# Reshaping a minibinder against a TfoX N-terminal domain-containing protein

The target was a TfoX N-terminal domain-containing protein from Actinomycetes, possibly a single domain of it.

Target sequence: MTNDPNLTDRVRDALIAEESLREVSMFGGLSFMVNDKMVVNVRNNGDLLVRVAPERAPELLMRPGAAQAEMGHGRRMGDGWISVTAASVESSPQLDEWLDVAMQYNACSPPARPKSRRPRRNV

Starting binder sequence: PTEAEIKARFRRALRRLLAGEINAGQYADIQLSLYVLMRRQGHSRAAIARFLRLLDEKHRRLQ

Folding the sequences together gives this model.
């Protein structure tokens, strides 16, 4: 790797226009949250974890550098989670294609809201 | 729910992951939703991140 802008800075710059953008250390990296839902996580190992619609996984896994995401000790995360190598997103267009996929899912997916009912009516 | 109840839900999710009752993606979704809940209750990003790092350390040690 060179001293060019790192992947974290590139993702931040690409999402800077999102008013709700928040950054959270999670999942062995830095999670970028929009609309209270994860868009991507830049992993400490340099790879990009992308949250996607599960039904798109078969097509998305065919893209260069894409693989089923794993968390610690080879635990698979399921179809809605794709790992993308840093090498496959070196150019801005390559990164933007993955961010577009993630933002499309973010815009239409349910909010990350716990099963929460008001304990008392009309609080 | 209280902070203590939310933290208990975080710990229960880890226990379920280690027992094979949920996969890592389901675990991540639970962590995200509990993070959002703590933020809405006014907990600082730094406090939540510290707690999540402690959970991650516990996860790695229990492997």
């Amino acid at each position: 790797m060179t001293n060019d802008p790192n992947l974290t800075d590139r993702v931040r710059d690409a999402l800077i226009a999102e008013e709700s953008l928040r950054e959270v250390s999670m999942f062995g990296g830095l999670s970028f949250m929009v609309n209270d839902k994860m868009v991507v996580n830049v992993r400490n190992n340099g790879d990009l974890l992308v949250r996607v619609a599960p039904e798109r996984a078969p097509e998305l896994l065919m893209r260069p550098g894409a693989a089923q995401a794993e968390m610690g000790h080879g635990r698979r995360m399921g179809d809605g989670w794709i790992s993308v190598t840093a090498a496959s997103v070196e150019s801005s267009p390559q990164l933007d294609e993955w961010l577009d996929v993630a933002m499309q899912y973010n815009a239409c997916s349910p909010p990350a809201r716990p099963k929460s009912r008001r304990p008392r009516r009309n609080v | 729910p209280t902070e203590a109840e939310i933290k208990a839900r975080f710990r229960r999710a880890l226990r379920r992951l280690l027992a094979g009752e949920i996969n890592a993606g389901q675990y991540a979704d639970i962590q995200l939703s509990l993070y959002v809940l703590m933020r809405r209750q006014g907990h600082s990003r730094a406090a939540i991140a510290r707690f999540l790092r402690l959970l991650d350390e516990k996860h790695r040690r229990l492997q």

Every binding outcome here was computed from predicted structures, and nothing was measured.

## The middle of helix 2

The first variant combined Y27E, D29L and Q31V in the binder's second helix. Y27 had grazed target M71, D29 had formed a salt bridge with target R51, and Q31 had rested on target F27. Predicted binding was severely impaired. No reliable complex emerged, so any explanation was an inference, but leucine could not have replaced the charge pairing of D29. The starting design remained the current lead.

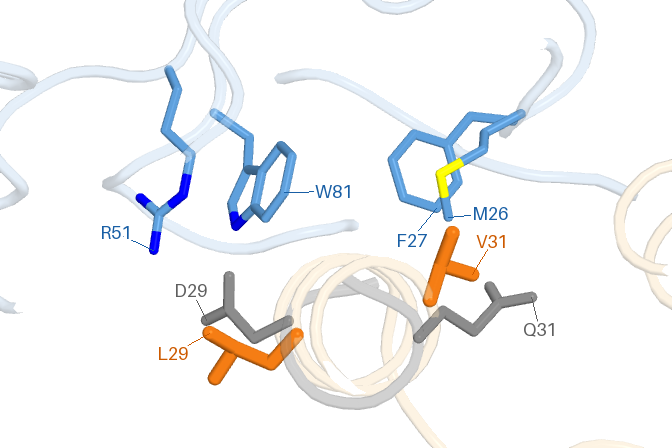
D29L and Q31V are overlaid on the earlier pose, with old side chains in gray, new ones in orange, and target M26, F27, R51 and W81 in blue. Here and below, any dashes link polar atoms that lie close in one sampled model; some don't hold up in repeat predictions, and the text doesn't count them.

The next variant paired V36H in helix 2 with H59R in helix 3. V36 had leaned on target D36, while H59 had just reached target R75. With these changes, the binder was predicted to grip far less well. Its placement was uncertain; histidine may have crowded the space that valine filled, or the new arginine may have repelled target R75.

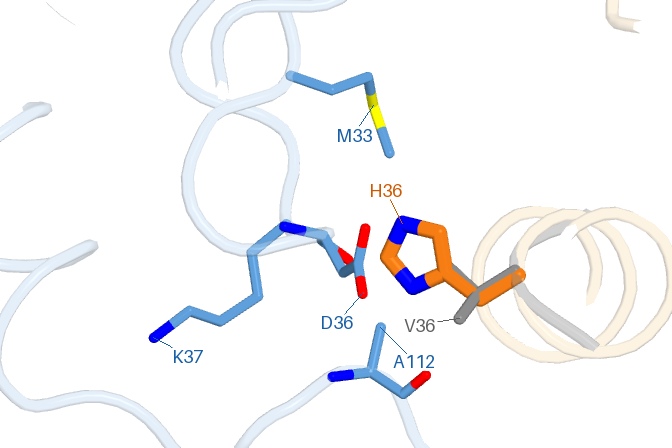
V36H is overlaid on the earlier pose beside target M33, D36, K37 and A112.

A28R and L32Y altered neighboring turns of helix 2. A28 had sat against target F27 and W81, and L32 among target M26, F27, M33 and M38. Compared with the current lead, the variant showed a large loss of predicted affinity. It found no dependable binding position, plausibly because this nonpolar patch could not accommodate larger side chains bearing a charge or a hydroxyl.

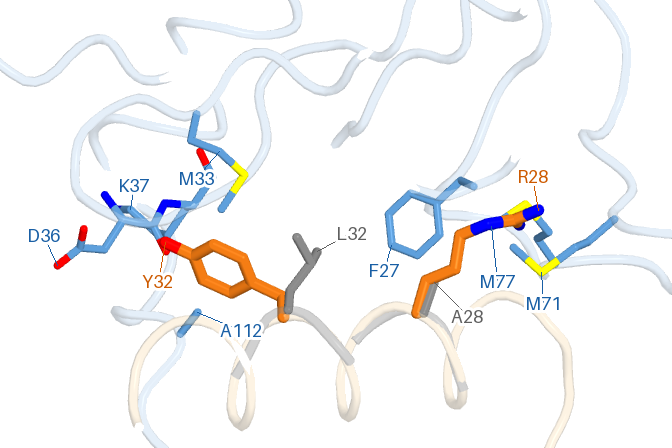
L32Y and A28R are overlaid on the earlier pose near target F27, M33, M71 and M77.

L17W, A28V and D56T placed a change in each helix. L17 had lain against target R75 and made a backbone hydrogen bond to it, A28 had met target F27 and W81, and D56 had brushed target G28. The computed consequence was much weaker binding. W17 contacted target M71 and R75, V28 added target M71 and M77 to its partners, and T56 had no lasting contact. However, binder A24 lost target R75 and binder Q63 lost target H73, suggesting that the added bulk disturbed the surrounding fit.

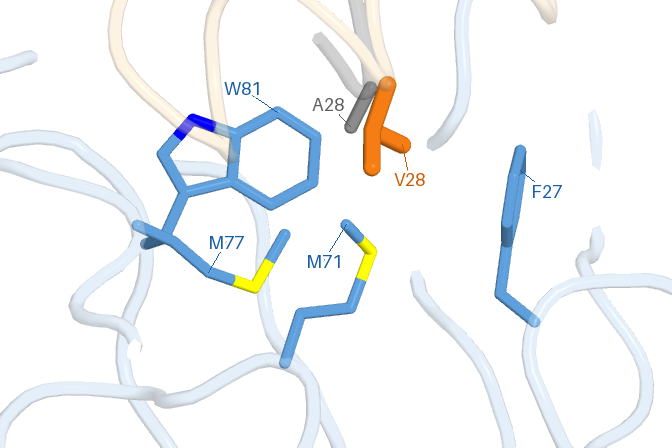
A28V is shown among target F27, M71, M77 and W81.

## The two ends of helix 2

R39V replaced an arginine near the end of helix 2 that had been close to target R22. Against the current lead, the predicted outcome was a large gain. V39 only skimmed target R22, so the benefit probably came from relieving repulsion between positive charges, with little owed to new packing. This variant became the current lead.

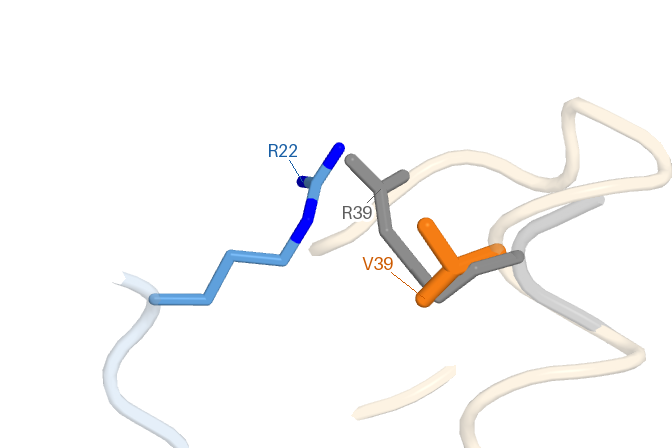
R39V is shown beside target R22.

L18N, A24G and Y35H came next. L18, in helix 1, had grazed target R75, and Y35 had rested on target V24. A24, at the start of helix 2, had nestled against target M71, R75 and M77 while hydrogen bonding backbone to backbone with target R76. Modelled affinity was far lower than the current lead's. N18 gained a hydrogen bond to target R75 and H35 contacted target V24 and M26, but G24 kept only its backbone bond. Losing alanine's methyl group, which both fills space and favors a helix, may have contributed.

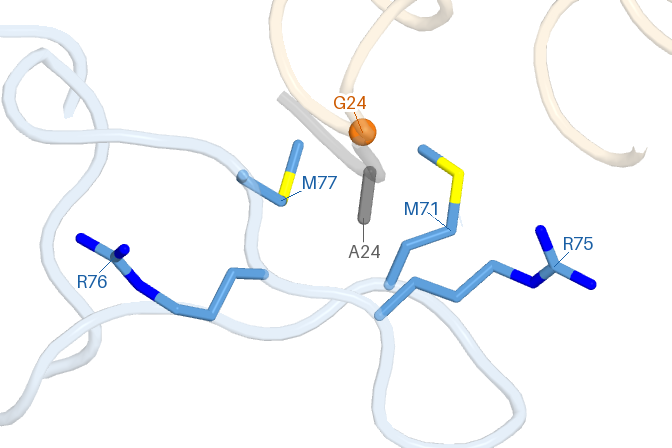
A24G is shown with target M71, R75, R76 and M77.

V39R and Q41R put two arginines at the end of helix 2, where V39 had lightly touched target R22 and Q41 had lacked a regular partner. Predicted binding was impaired. Neither arginine held a steady contact. Elsewhere, binder Y35 gained target M26 and binder R40 gained target R113, while binder A24 lost target M71. These contacts gave no clear explanation, although the result agreed with the earlier preference for valine at 39.

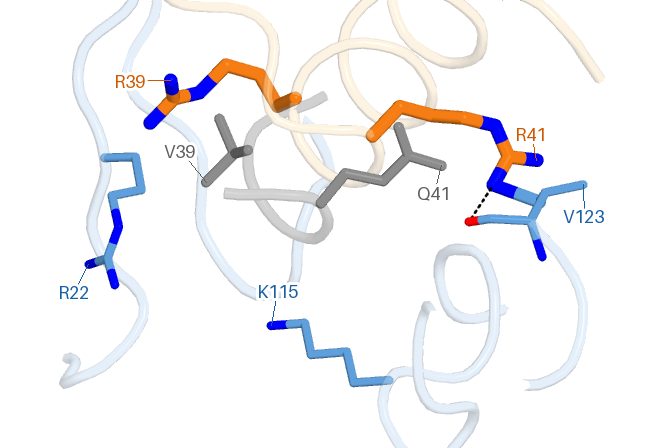
Q41R and V39R are shown with target R22, K115 and V123.

A24Q was tried with R45K in helix 3. A24 had fitted against target M71, R75 and M77 and bonded to the backbone of target R76, while R45 had been near the like charge of target R22. This binder was expected to hold the target far more weakly. Q24 still touched target M71 and M77 but lost the backbone bond, and K45 had no stable partner. Binder L17 and Y27 also lost their packing, as though the longer glutamine had pushed this end away.

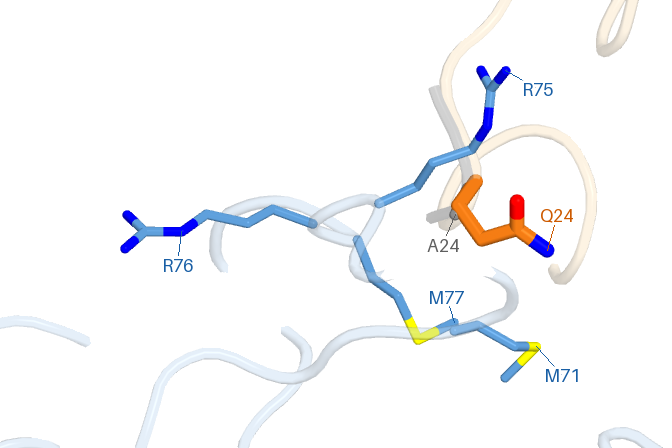
A24Q is shown against target M71, R75, R76 and M77.

G25V, A28I and V36T ran along the binding face of helix 2. G25 had shared a backbone hydrogen bond with target M77, A28 had touched target F27 and W81, and V36 had met target D36. Relative to the current lead, predicted affinity fell steeply. No trustworthy complex was obtained, perhaps because branched side chains at 25 and 28 prevented the helix from approaching closely.

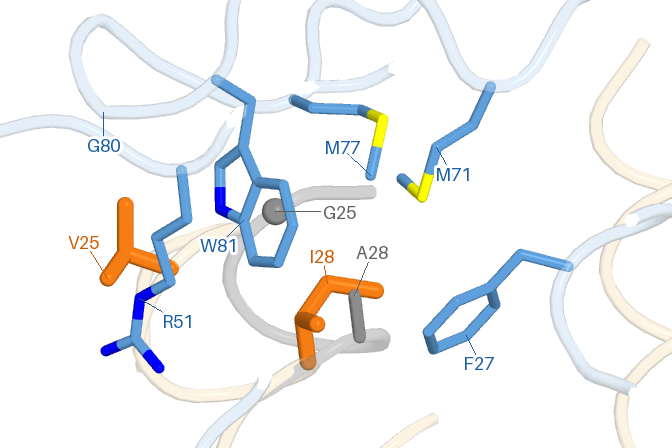
A28I and G25V are shown near target F27, R51, M77 and W81.

Another variant carried N23D, Y27P and V36A. N23, in the loop before helix 2, had brushed target R76 and M77, while Y27 had leaned on target M71 and V36 on target D36. The modelled result was greatly weakened binding. The binder could not be placed with confidence. Proline, which lacks a backbone amide hydrogen, may have distorted the helix, but its effect was not isolated.

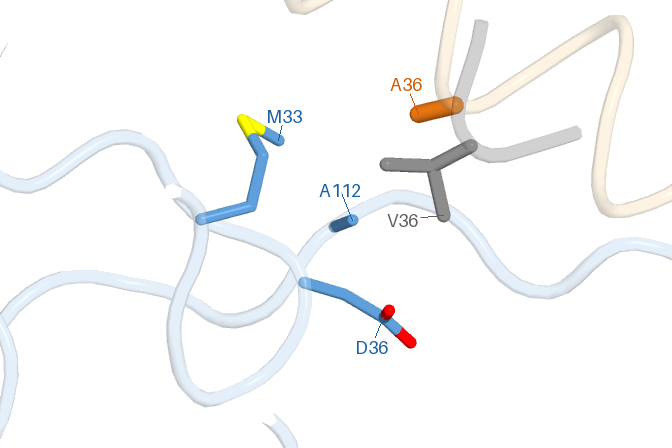
V36A is overlaid on the earlier pose near target M33, D36 and A112.

## Helix 2 and its flanking helices

L18I, Q41R and L52N again involved all three helices. L18 had grazed target R75, Q41 had made no lasting contact, and L52 had pressed against target M26. With the current lead as the comparison, the computed outcome was a gain. I18 still grazed target R75, R41 remained free, and N52 lightly touched target V24, S25 and M26. Binder Y35 and L55 now met target M26, and binder H59 met target F27. Binder R45 no longer sat near target R22, though binder A24 and Q63 lost target M71 and H73, respectively. The benefit may have come from helix 3 settling differently. All three changes were carried forward.

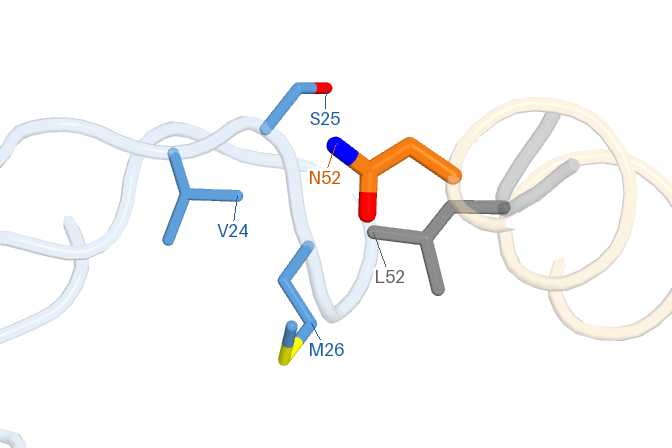
L52N is shown beside target V24, S25 and M26.

G25F, D29W and V36Y introduced aromatic rings along helix 2. G25 had bonded to the backbone of target M77, D29 had paired with target R51, and V36 had rested on target D36. Binding was predicted to be heavily impaired. No convincing arrangement emerged; the rings probably demanded too much room, and tryptophan offered no charge for the salt bridge.

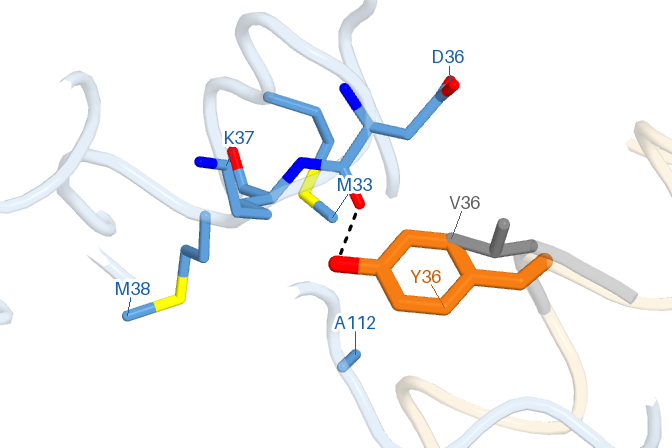
V36Y is shown among target M33, D36, K37, M38 and A112.

S33E and Y35M also lay in helix 2, where S33 had lacked a steady partner and Y35 had covered target V24 and M26. With this pair, the binder's modelled grip was far worse. E33 just reached target A112 and R113, and M35 kept both of tyrosine's partners. Binder N52 gained a hydrogen bond to the backbone of target S25, while binder L55 and H59 lost target M26 and G28, respectively. These modest shifts did not explain so large a loss.

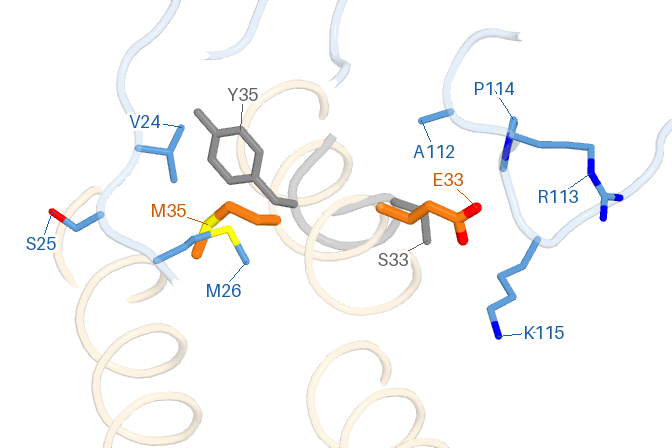
Y35M and S33E are shown with target V24, M26, A112 and R113.

Q31G, R40F and L62Y followed. Q31 had lain on target F27, R40 had formed a salt bridge with target D36, and L62, in helix 3, had contacted target M71 and R75. Beside the current lead, the variant showed a loss of predicted affinity. Neither G31 nor F40 engaged the target, while Y62 made a backbone hydrogen bond to target R75 and binder A24 regained target M71. The lost packing and charge pairing together probably outweighed those additions.

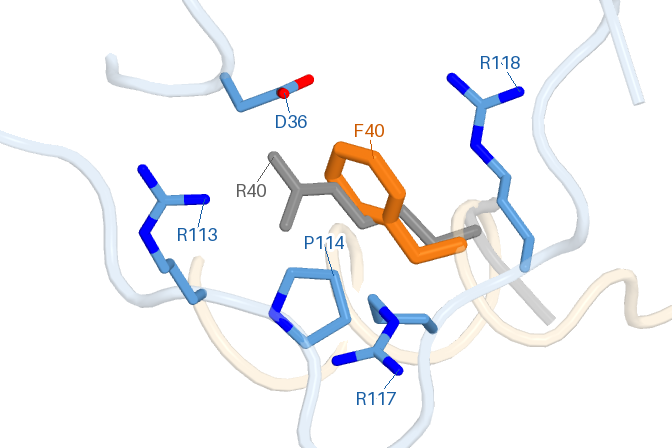
R40F is shown near target D36, R113 and P114.

G25S was combined with L55R in helix 3. G25 had made its backbone bond with target M77, and L55 had touched target M26. The predicted consequence was much weaker binding. S25 packed against target W81 and hydrogen bonded to it, while R55 only skimmed target S25 and M26. The backbone bonds to target R76 and M77 both disappeared, and binder A24 and H59 lost target R75 and F27, respectively. Even serine may have been too large at position 25.

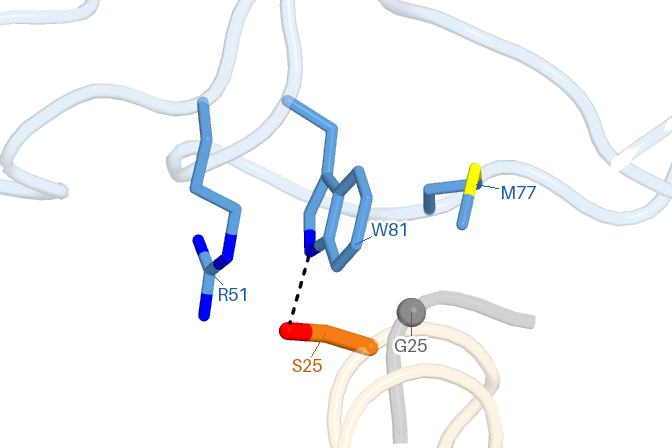
G25S is shown beside target R51, M77 and W81.

N23L, A24V and N52H were tried together. N23 had brushed target R76, M77 and G78, and N52 had brushed target V24, S25 and M26. A24 had held target R75 and M77 along with the backbone of target R76. Against the current lead, the computed outcome was a large loss. L23 and H52 made only faint contacts. Binder V24 touched target M71, R75 and M77 but lacked the backbone bond, and binder L55 and H59 lost their packing. Extra bulk at 24 again seemed to obstruct the close approach of the backbones.

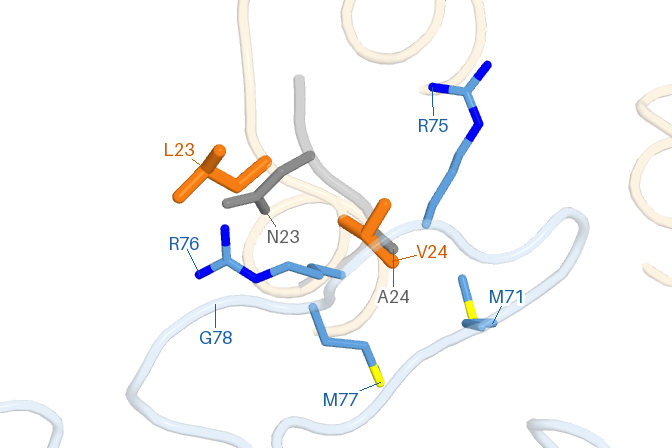
A24V and N23L are shown with target M71, R75, R76, M77 and G78.

## The target strand from R22 to M26

L14F in helix 1 was paired with L55G in helix 3. L14 had made no steady target contact, whereas L55 had rested on target M26. Predicted affinity was higher than the current lead's. Neither new residue engaged the target consistently, but binder Q31 now reached target M26. Repacking within the binder may have improved the fit, although neither change could be credited alone. This variant became the current lead.

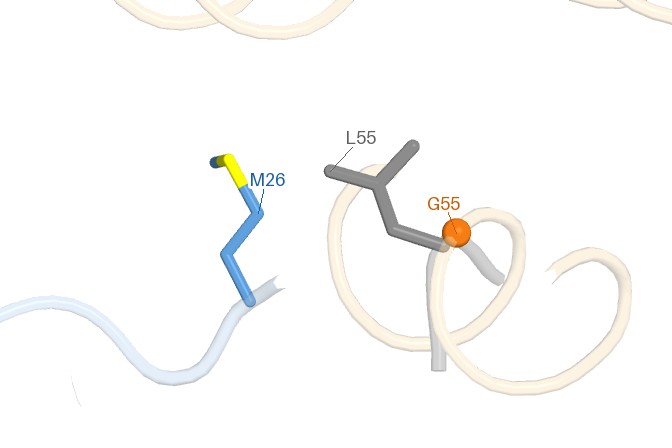
L55G is shown beside target M26.

Y35E, L37W and R40K altered the later turns of helix 2. Y35 had lain across target R22, V24 and M26, and L37 had lacked a regular partner. R40 had paired with target D36 and held target A112 through packing and a hydrogen bond to its backbone. Predicted binding was roughly preserved. E35 formed a salt bridge with target R22 and still contacted target V24 and M26, W37 stayed free, and K40 merely leaned on target D36. One salt bridge may have offset the loss of another, and the current lead was kept.

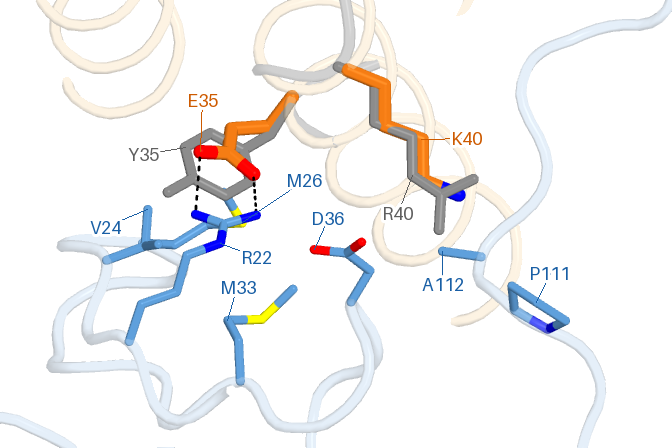
Y35E and R40K are shown with target R22, V24, M26, D36 and A112.

## The whole interface

The best design carried L14F, L18I, R39V, Q41R, L52N and L55G. It was predicted to bind far better than the starting design, with a confidently modelled interface.

Final binder sequence: PTEAEIKARFRRAFRRLIAGEINAGQYADIQLSLYVLMVRRGHSRAAIARFNRLGDEKHRRLQ

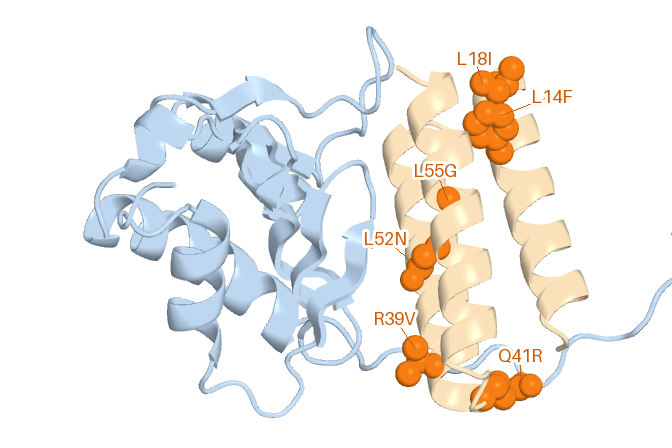
The final complex is shown with the target in pale blue, the binder in pale orange, and side chains that differ from the start as orange spheres.

The predictions favored a binder whose second helix lay close to the target. Small residues suited binder positions 24, 25 and 28: alanine and glycine allowed backbone bonds to target R76 and M77, and another alanine fitted against target F27 and W81. Binder L32 supplied a nonpolar side chain to target M26, F27, M33 and M38, surrounded by packing from binder Y27, Q31, Y35, V36, H59 and L62.

At the edges, the favored design matched charges, with acidic binder D29 facing target R51, basic binder R40 facing target D36, and neutral binder V39 near target R22. Only R39V was tested alone; the other gains came in combinations that included asparagine at 52 or glycine at 55. The predictions argued against arginine at binder position 39, against trimming binder A24, and against larger side chains at 24, 25 or 28, even when these added contacts of their own.